User: The target is the ribonuclease P protein component from Cytophagales, and the binder is a nanobody.

Target sequence: MKFTFPKSERLHSKKLIQELFNEGSSFYLYPFKIIFLPKEDLTSNQVLVSVSKKKFKKAVTRNKIKRLIKEAYRLNKHSLDPDADTSSKALIGYIYTGKEVMPFDFIESKLKKSLLRLRKELVESKDP

Starting design: EVQLVESGGGQVETGGSLRLSCQASGSTFSKSLSAWFRQRPGKEREFVATINYTGTTITYGSSVKGRFTISRDNAKSTVYLQMNSLKPEDTAVYYCYADSRFLESWGQGTQVTVSS

The two are predicted to dock like this:
Amino acid sequence: MKFTFPKSERLHSKKLIQELFNEGSSFYLYPFKIIFLPKEDLTSNQVLVSVSKKKFKKAVTRNKIKRLIKEAYRLNKHSLDPDADTSSKALIGYIYTGKEVMPFDFIESKLKKSLLRLRKELVESKDP
Amino acid sequence: EVQLVESGGGQVETGGSLRLSCQASGSTFSKSLSAWFRQRPGKEREFVATINYTGTTITYGSSVKGRFTISRDNAKSTVYLQMNSLKPEDTAVYYCYADSRFLESWGQGTQVTVSS
């Protein structure tokens, strides 16, 4: 089981980010809004983490929230694809909607639940 | 499965205090984090406080920090919210929340009304 979060799993492409926000499906699970878009030509899931400058004025605070979410993802991403050959790969966005810096235990618990929901959504998207 | 029942709600004057309790029953309460949320009239449900299983990590919403205290008694499977210096804007239905690895549970809510 790998707990890495390599560059290939990080969503950086401006084109793909626009596609995710324009065409992706979404759901809410406090403290996140999760956006996702299955893509058949992806070799791995690609993840974006976003924290609002409007809600969090200090960059150090935004970076702390981003690190907590990325760490939770890194430790738990295997639950998204427990049988690596059966799930669609997707563009995924975690948008932080909380007004407070939540502790890691809370972020990790809610992120685990979001991964189970995403797995269900991605399996169902493959059904004709 | 964890079942949650809130109690301790009611009417209180501005500046007063109330203590909410959340009793867990049914399945094992172990390794769960617990939280309080509230829904003020005409507003979305909002975060109030959270406490991890050991009680070592606690976080409050900014509107209640310094006035509210979350605590837990794992022997009684109970989570508390001590609400001091209550204001009319604290009027809401308060929901207990528990989050285990595979399940999340919400209580039915208890009304808190703060009069001027």
């Amino acid at each position: 089981m790998k707990f890495t979060f390599p560059k290939s799993e990080r969503l950086h492409s401006k084109k793909l980010i626009q596609e995710l926000f324009n065409e992706g499906s979404s759901f809410y699970l406090y403290p996140f809004k999760i956006i996702f878009l299955p893509k058949e030509d992806l070799t791995s899931n690609q993840v974006l983490v976003s924290v609002s400058k409007k809600k969090f004025k200090k960059a150090v605070t935004r970076n702390k929230i981003k690190r907590l979410i990325k760490e939770a993802y890194r430790l738990n991403k295997h639950s998204l694809d427990p049988d690596a050959d059966t799930s669609s790969k997707a563009l995924i966005g975690y948008i932080y909607t909380g007004k407070e810096v939540m502790p890691f235990d809370f972020i990790e618990s809610k992120l685990k639940k979001s991964l189970l929901r995403l797995r269900k959504e991605l399996v169902e998207s493959k059904d004709p | 499965e964890v079942q949650l029942v809130e109690s301790g709600g009611g009417q209180v004057e501005t500046g007063g205090s109330l203590r909410l309790s959340c009793q867990a029953s049914g399945s094992t309460f172990s390794k769960s984090l617990s939280a309080w949320f509230r829904q003020r009239p005409g507003k979305e449900r909002e975060f109030v406080a959270t406490i991890n299983y050991t009680g070592t990590t606690i976080t409050y919403g900014s509107s209640v920090k310094g006035r509210f205290t979350i605590s837990r008694d794992n022997a009684k499977s109970t989570v508390y919210l001590q609400m001091n210096s209550l204001k009319p804007e604290d009027t809401a239905v308060y929901y207990c929340y528990a989050d285990s690895r595979f399940l999340e549970s919400w209580g039915q809510g208890t009304q808190v009304t703060v009069s001027s």

How does this design sit on the target?

Advisor: All structures and outcomes here are computed, not measured. Numbering is sequential along each chain, with no antibody scheme.

The nanobody's CDR3 lies against a target helix bearing Ser109, Lys110 and Lys113. CDR1 and CDR2 cover the target's Pro103, Asp105 and Phe106. In the binder's framework, Phe37 and Phe47 rest on target Tyr30, with Phe47 also reaching target Met102.

User: The first round is Asp99→Trp in CDR3. This aspartate hydrogen-bonds to target Ser109 and forms a salt bridge with target Lys113. Is the variant predicted to be the better binder?

Advisor: No, it is predicted worse, and it has no reliable pose. A bulky, neutral ring probably makes a poor substitute for an acid beside a lysine.

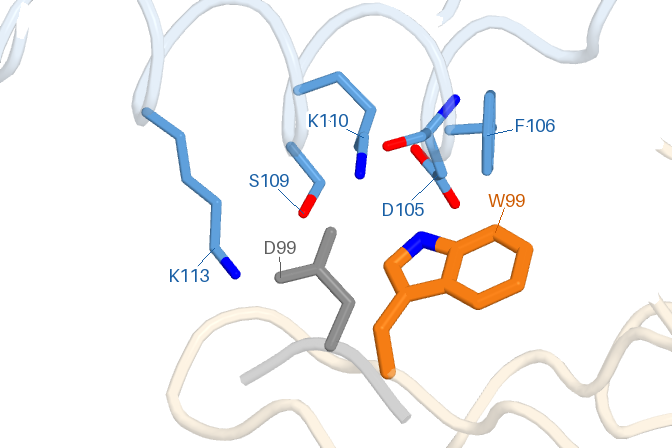
Asp99→Trp, with the old side chain gray, the new one orange and target residues, including Ser109 and Lys113, blue. These views use one predicted model apiece and draw its polar contacts as dashes; only those that persist from model to model count as bonds in the text.

User: Next come Asp99→Ser, Arg101→Leu, Phe102→Tyr and Leu103→Ser. Asp99 pairs with target Lys113, Arg101 and Phe102 graze that lysine, and Leu103 makes a backbone hydrogen bond to it. Is this a downgrade from the running best?

Advisor: Yes, a predicted downgrade, with the binder's placement uncertain. Removing the acid without a replacement may hurt, but no single edit can be blamed.

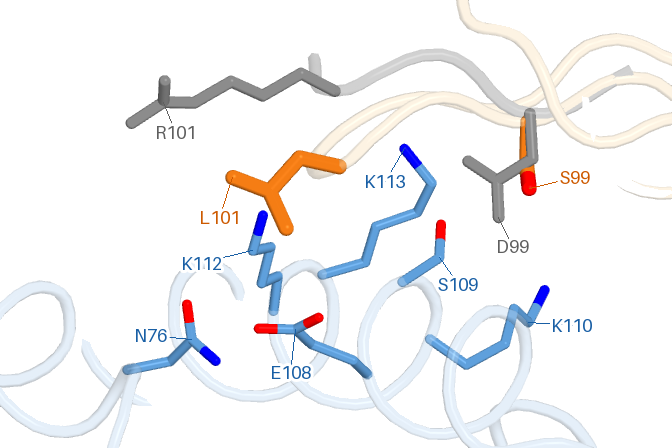
Arg101→Leu and Asp99→Ser, with target Ser109, Lys110 and Lys113.

User: Take Leu33→His, Thr59→Ile, Arg101→Tyr and Leu103→Phe. Leu33 rests on target Asp105 and Phe106, Thr59 on target Pro103, and the other two lie by target Lys113. Which binds more tightly, this variant or the running best?

Advisor: The running best does, by prediction. The variant yields no trustworthy contacts. Histidine may be too polar for target Phe106, though the edits' effects cannot be separated.

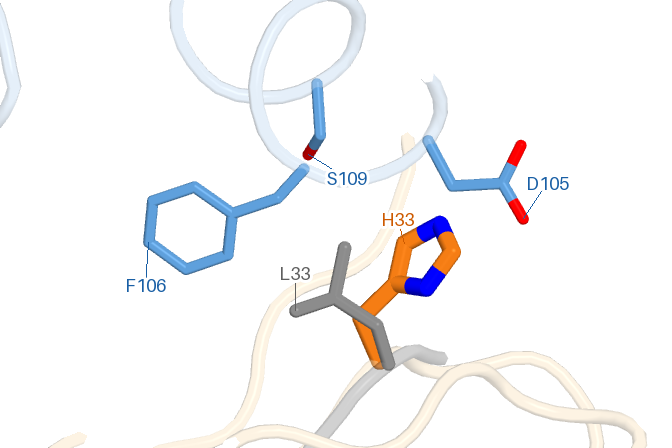
Leu33→His, with target Asp105, Phe106 and Ser109.

User: If we make Thr59→Asp in CDR2, where threonine leans on target Pro103, do we lose affinity?

Advisor: Yes, predicted affinity falls, and no clear pose emerges. Proline's nonpolar ring offers a carboxylate nothing to pair with, which may explain the loss.

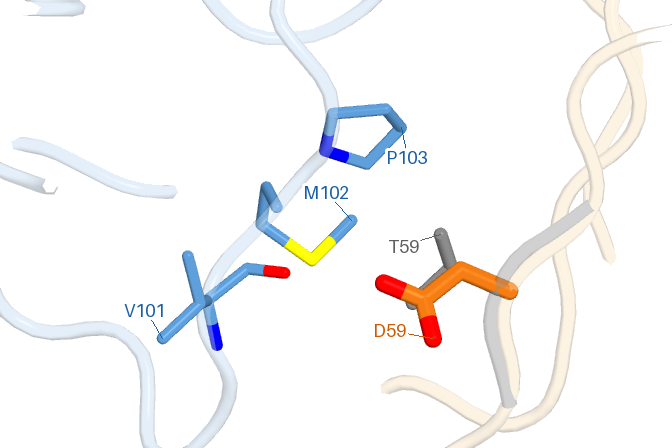
Thr59→Asp, with target Val101, Met102 and Pro103.

User: Binder Thr57, also in CDR2, touches the same proline. Is Thr57→His predicted to bind better?

Advisor: No, it is predicted worse. Its docking is unresolved, so a poor fit of the larger ring is only a guess.

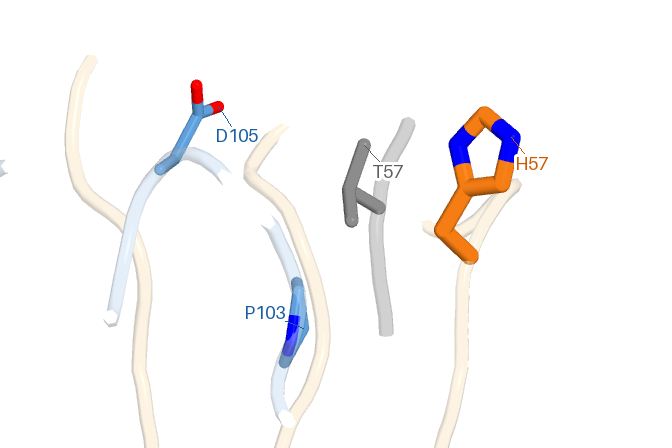
Thr57→His, with target Pro103 and Asp105.

User: Consider Leu33→Tyr, Tyr97→Trp, Asp99→Tyr and Glu104→Gln. Leu33 touches target Phe106, Tyr97 hydrogen-bonds to target Lys110, and the acids pair with target Lys113 and Lys110 respectively. Should this count as a downgrade?

Advisor: Yes, it is a computed downgrade, without a dependable pose. Removing both acids while enlarging several side chains plausibly suits this lysine-bearing helix poorly.

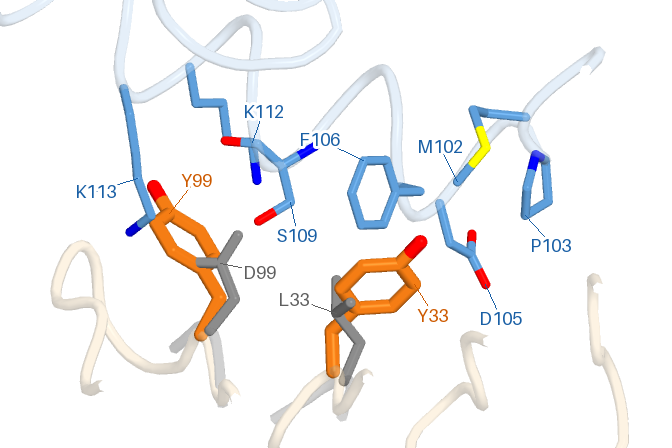
Leu33→Tyr and Asp99→Tyr, with target Asp105, Phe106 and Lys113.

User: Thr59→Tyr replaces the threonine on target Pro103 with an aromatic residue. Does the variant or the running best bind more tightly?

Advisor: The running best is expected to, and the variant cannot be placed with confidence. Aromatic rings often stack on proline, but with aspartate also losing, this site may prefer something small and neutral.

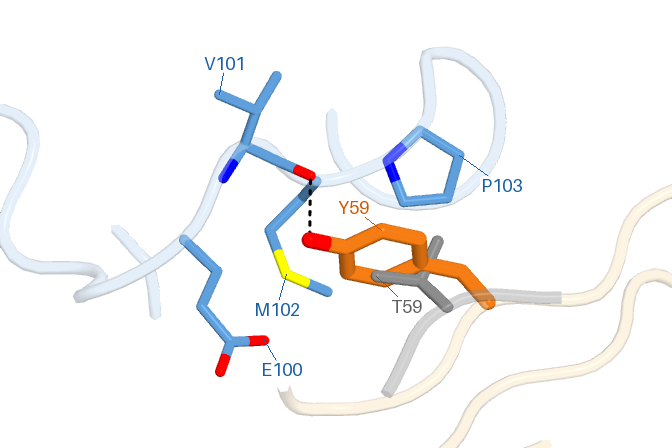
Thr59→Tyr, with target Glu100, Met102 and Pro103.

User: If we make Leu33→Asp in CDR1, giving up leucine's contact with target Asp105 and Phe106, does affinity drop?

Advisor: Yes, modelled affinity drops, and the binding geometry is unclear. The edit probably sacrifices hydrophobic contact while bringing like charges together.

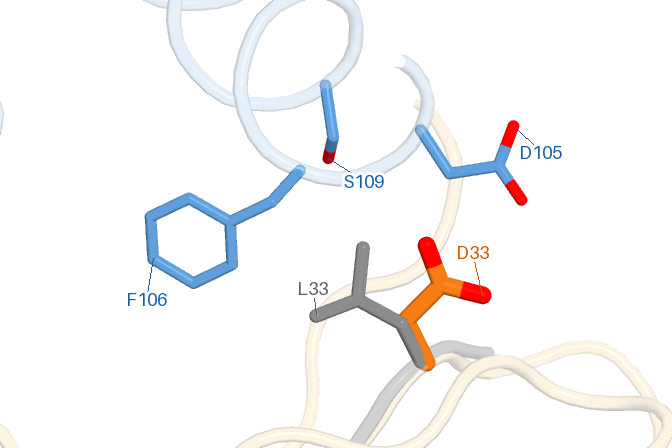
Leu33→Asp, with target Asp105, Phe106 and Ser109.

User: Now try Leu33→Tyr, Tyr97→Ser, Arg101→Asp and Glu104→Arg. Leu33 meets target Phe106, Tyr97 and Glu104 hold target Lys110, and Arg101 brushes target Lys113. Is this predicted to be better?

Advisor: No, it is predicted worse, with no settled pose, so the starting design remains the running best. Placing arginine near a target lysine is one possible cause among several.

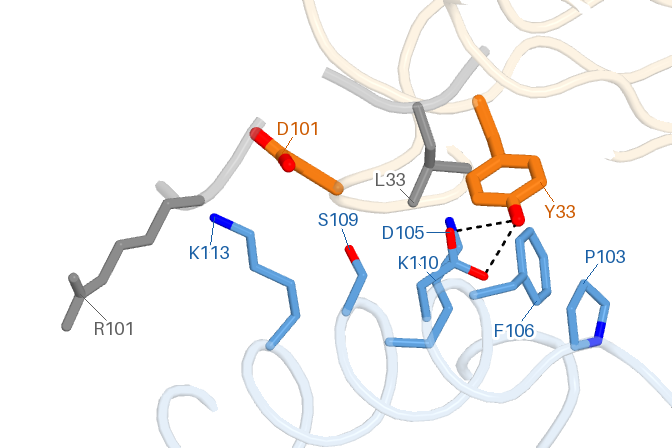
Leu33→Tyr and Arg101→Asp, with target Phe106, Lys110 and Lys113.

User: Ser100→Pro changes a CDR3 residue that makes a backbone hydrogen bond to target Lys113. Should we consider it a downgrade?

Advisor: No, it is a predicted upgrade and becomes the running best. Proline itself hardly touches that lysine, but the pose shifts. Binder Phe37 gains target Met102, while binder Phe47 gains target Pro103 and a backbone hydrogen bond to target Glu100. The binder's Ser62, Asp99 and Leu103 lose hydrogen bonds. Proline restricts the backbone, so it may hold CDR3 in a shape that seats the framework better.

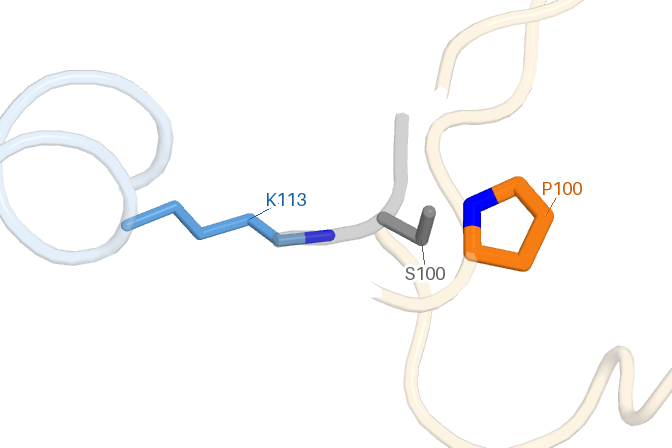
Ser100→Pro, with target Lys113.

User: With Pro100 carried forward, binder Phe102 lies against target Leu116 and Arg117. Compare Phe102→Met with the running best: which binds more tightly?

Advisor: The running best, according to the prediction. Methionine keeps target Leu116 but loses target Arg117, and the pose moves, undoing the contacts just gained by binder Phe37 and Phe47. The ring may help anchor that orientation.

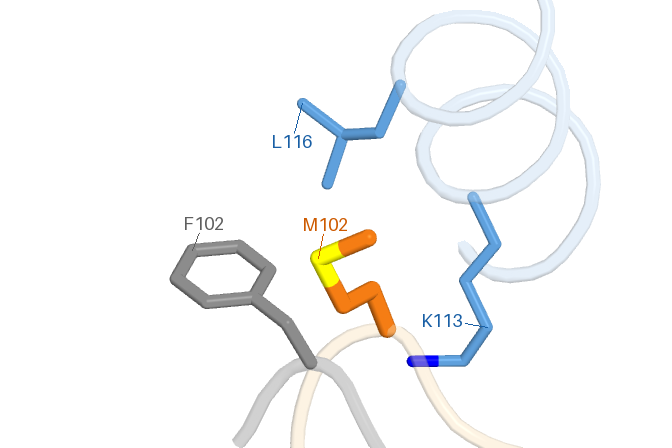
Phe102→Met, with target Lys113 and Leu116.

User: Binder Asp99 now forms salt bridges with target Lys110 and Lys113. If we make Asp99→Thr, do we lose affinity?

Advisor: Yes, predicted affinity falls sharply, and no credible pose remains. Threonine is close to aspartate in size, which suggests that negative charge near these lysines is what matters.

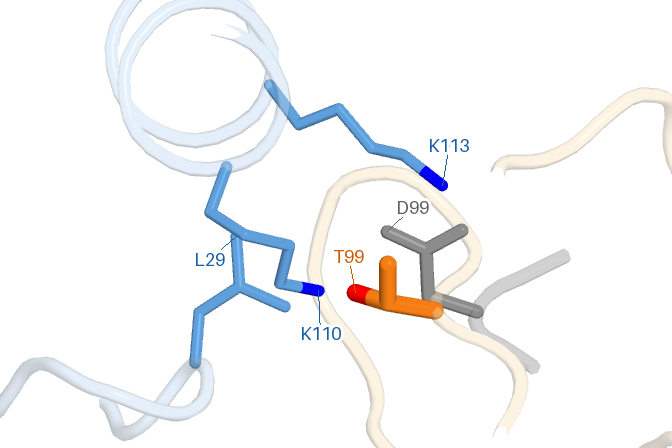
Asp99→Thr, with target Leu29, Lys110 and Lys113.

User: Binder Thr57 now sits against target Asp105. Is Thr57→Val predicted to be the better binder?

Advisor: No, it is predicted worse. Valine touches the same residue, so the contacts don't explain the result. Threonine's hydroxyl may simply suit an acidic neighbor better than a methyl does.

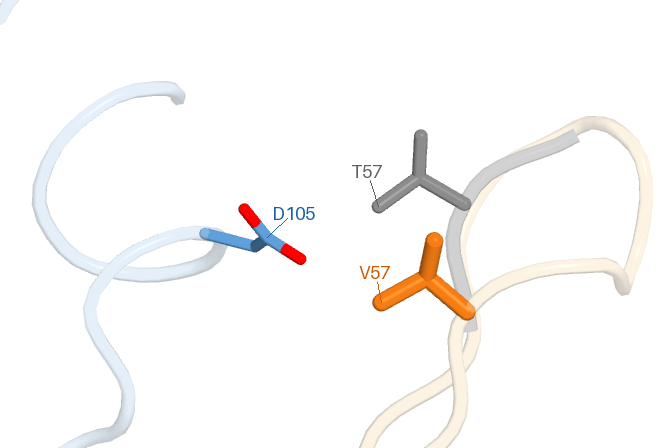
Thr57→Val, with target Asp105.

User: Tyr97→Leu replaces a CDR3 residue that contacts target Phe106 and hydrogen-bonds to target Lys110. Is that a downgrade?

Advisor: Yes, a large predicted downgrade that leaves the pose in doubt. Tyrosine offers both an aromatic face and a hydroxyl, and leucine probably cannot serve these nonpolar and charged neighbors at once.

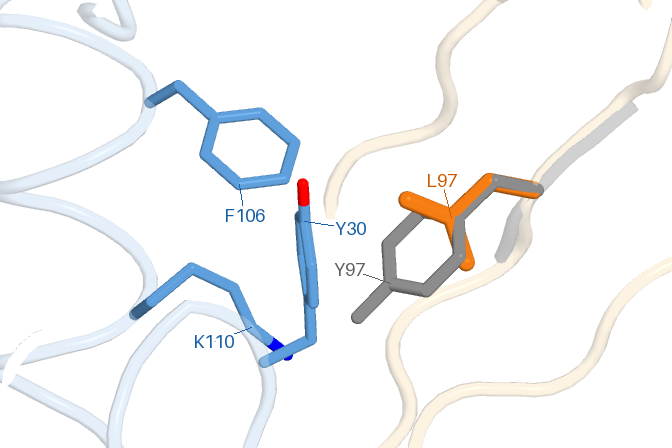
Tyr97→Leu, with target Tyr30, Phe106 and Lys110.

User: In CDR3, Glu104 now rests on target Tyr30 and hydrogen-bonds to its backbone. Which binds more tightly, Glu104→Asp or the running best?

Advisor: The variant is predicted to, and it becomes the running best. Aspartate keeps those contacts, adding target Leu29 and a salt bridge with target Lys110. Elsewhere, binder Thr50 regains target Phe106, while binder Tyr97 trades that residue for target Tyr30. The shorter side chain seems to position the same charge where it can reach both backbone and lysine.

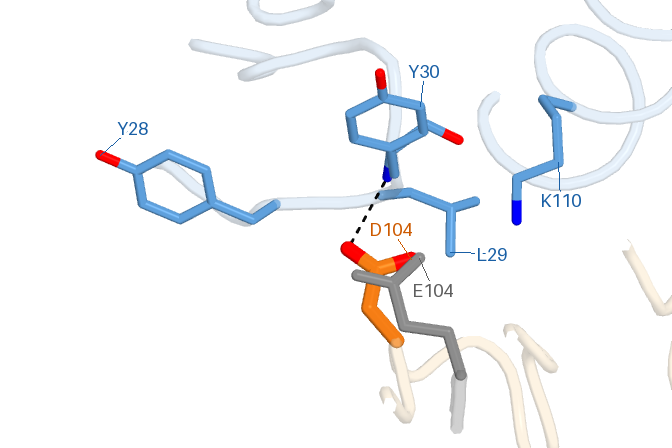
Glu104→Asp, with target Leu29, Tyr30 and Lys110.

User: With Pro100 and Asp104 in the binder, Phe102 touches target Lys113 and makes a backbone hydrogen bond to target Arg117. Does Phe102→Met cost affinity here?

Advisor: Yes, computed affinity falls steeply. Methionine lies against target Lys112 and Leu116, and the backbone bond moves to target Lys113. The pose shifts, breaking the salt bridge between binder Glu44 and target Lys99 and parting binder Phe37 from target Met102. Those distant losses may account for much of the drop.

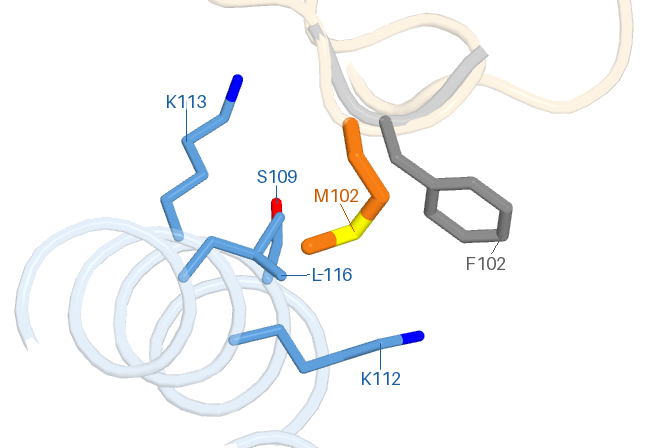
Phe102→Met, with target Lys112, Lys113 and Leu116.

User: This round combines Ser30→Asp, Lys31→Asn and Ser32→Asp in CDR1 with Asp99→Ser. Ser30 has no steady contact, Lys31 and Ser32 skim target Lys113, and Asp99 pairs with target Lys110 and Lys113. Is the variant predicted to bind better?

Advisor: Yes, it is predicted better and becomes the running best. Binder Asp32 forms salt bridges with both lysines and hydrogen-bonds to target Ser109, while binder Asp30 pairs with target Lys113. The binder's Ser99 hydrogen-bonds to both lysines, its Asn31 makes no lasting contact, and its Asp104 loses the salt bridge. CDR1 appears to take over supplying negative charge, which could explain why Asp99 is now dispensable, though the gain belongs to the edits as a group.

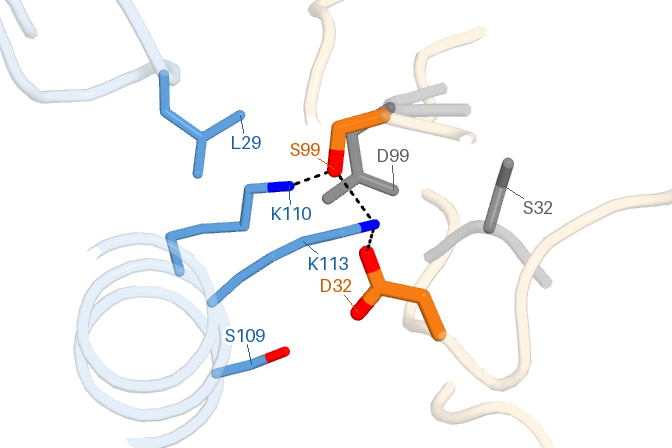
Asp99→Ser and Ser32→Asp, with target Ser109, Lys110 and Lys113.

User: In this design, binder Phe102 contacts target Lys113, Leu116 and Arg117, with a backbone hydrogen bond to the arginine. Should Phe102→Met be considered a downgrade?

Advisor: No, it is predicted to be essentially a lateral move, and the running best keeps phenylalanine. Methionine preserves those contacts, although binder Asp30 loses its salt bridge and binder Asp32 its packing against target Lys113. The new CDR1 contacts may steady the pose enough to tolerate a flexible side chain.

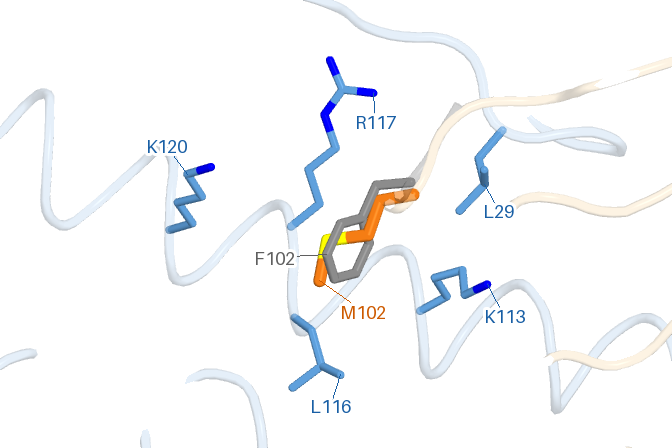
Phe102→Met, with target Lys113, Leu116 and Arg117.

User: Which design is best overall?

Advisor: The one carrying Ser30→Asp, Lys31→Asn, Ser32→Asp, Asp99→Ser, Ser100→Pro and Glu104→Asp. It is predicted to bind far better than the start, and its interface is modelled with confidence.

Final design: EVQLVESGGGQVETGGSLRLSCQASGSTFDNDLSAWFRQRPGKEREFVATINYTGTTITYGSSVKGRFTISRDNAKSTVYLQMNSLKPEDTAVYYCYASPRFLDSWGQGTQVTVSS

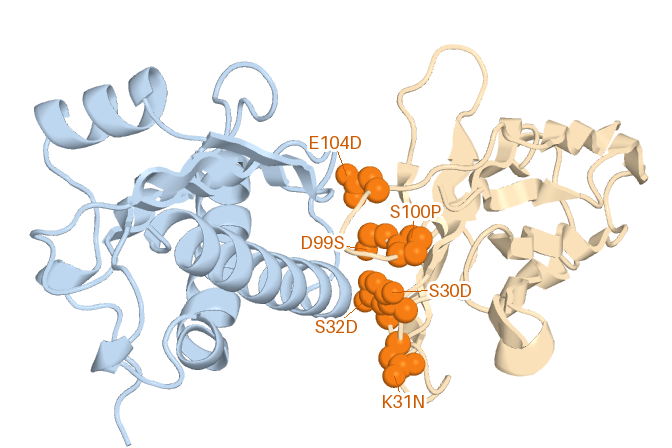
The final complex, with the target pale blue, the binder pale orange and side chains that differ from the start as orange spheres.

User: What does this target want from a binder?

Advisor: The predictions favor negative charge facing target Lys110 and Lys113, supplied in the best design by binder Asp30 and Asp32 and supported by hydrogen bonds from Ser99. In CDR3, they favor proline at 100, a short acid at 104 against target Leu29 and Tyr30, and tyrosine at 97 between target Tyr30, Phe106 and Lys110. At binder position 102, facing target Leu116 and Arg117, phenylalanine is the safer choice, since methionine matches it only in the final background.

The binder's Leu33, Phe37, Phe47 and Trp106 provide hydrophobic cover for the target's Tyr30, Met102, Pro103 and Phe106, while binder Glu44 pairs with target Lys99. Small, polar threonines at binder positions 57 and 59 suit target Pro103 and Asp105.

The predictions argue against an acid at binder position 33 or 59, rings at 57 or 59, valine at 57, leucine at 97, and removing the acid at 99 without supplying another to the target's lysines.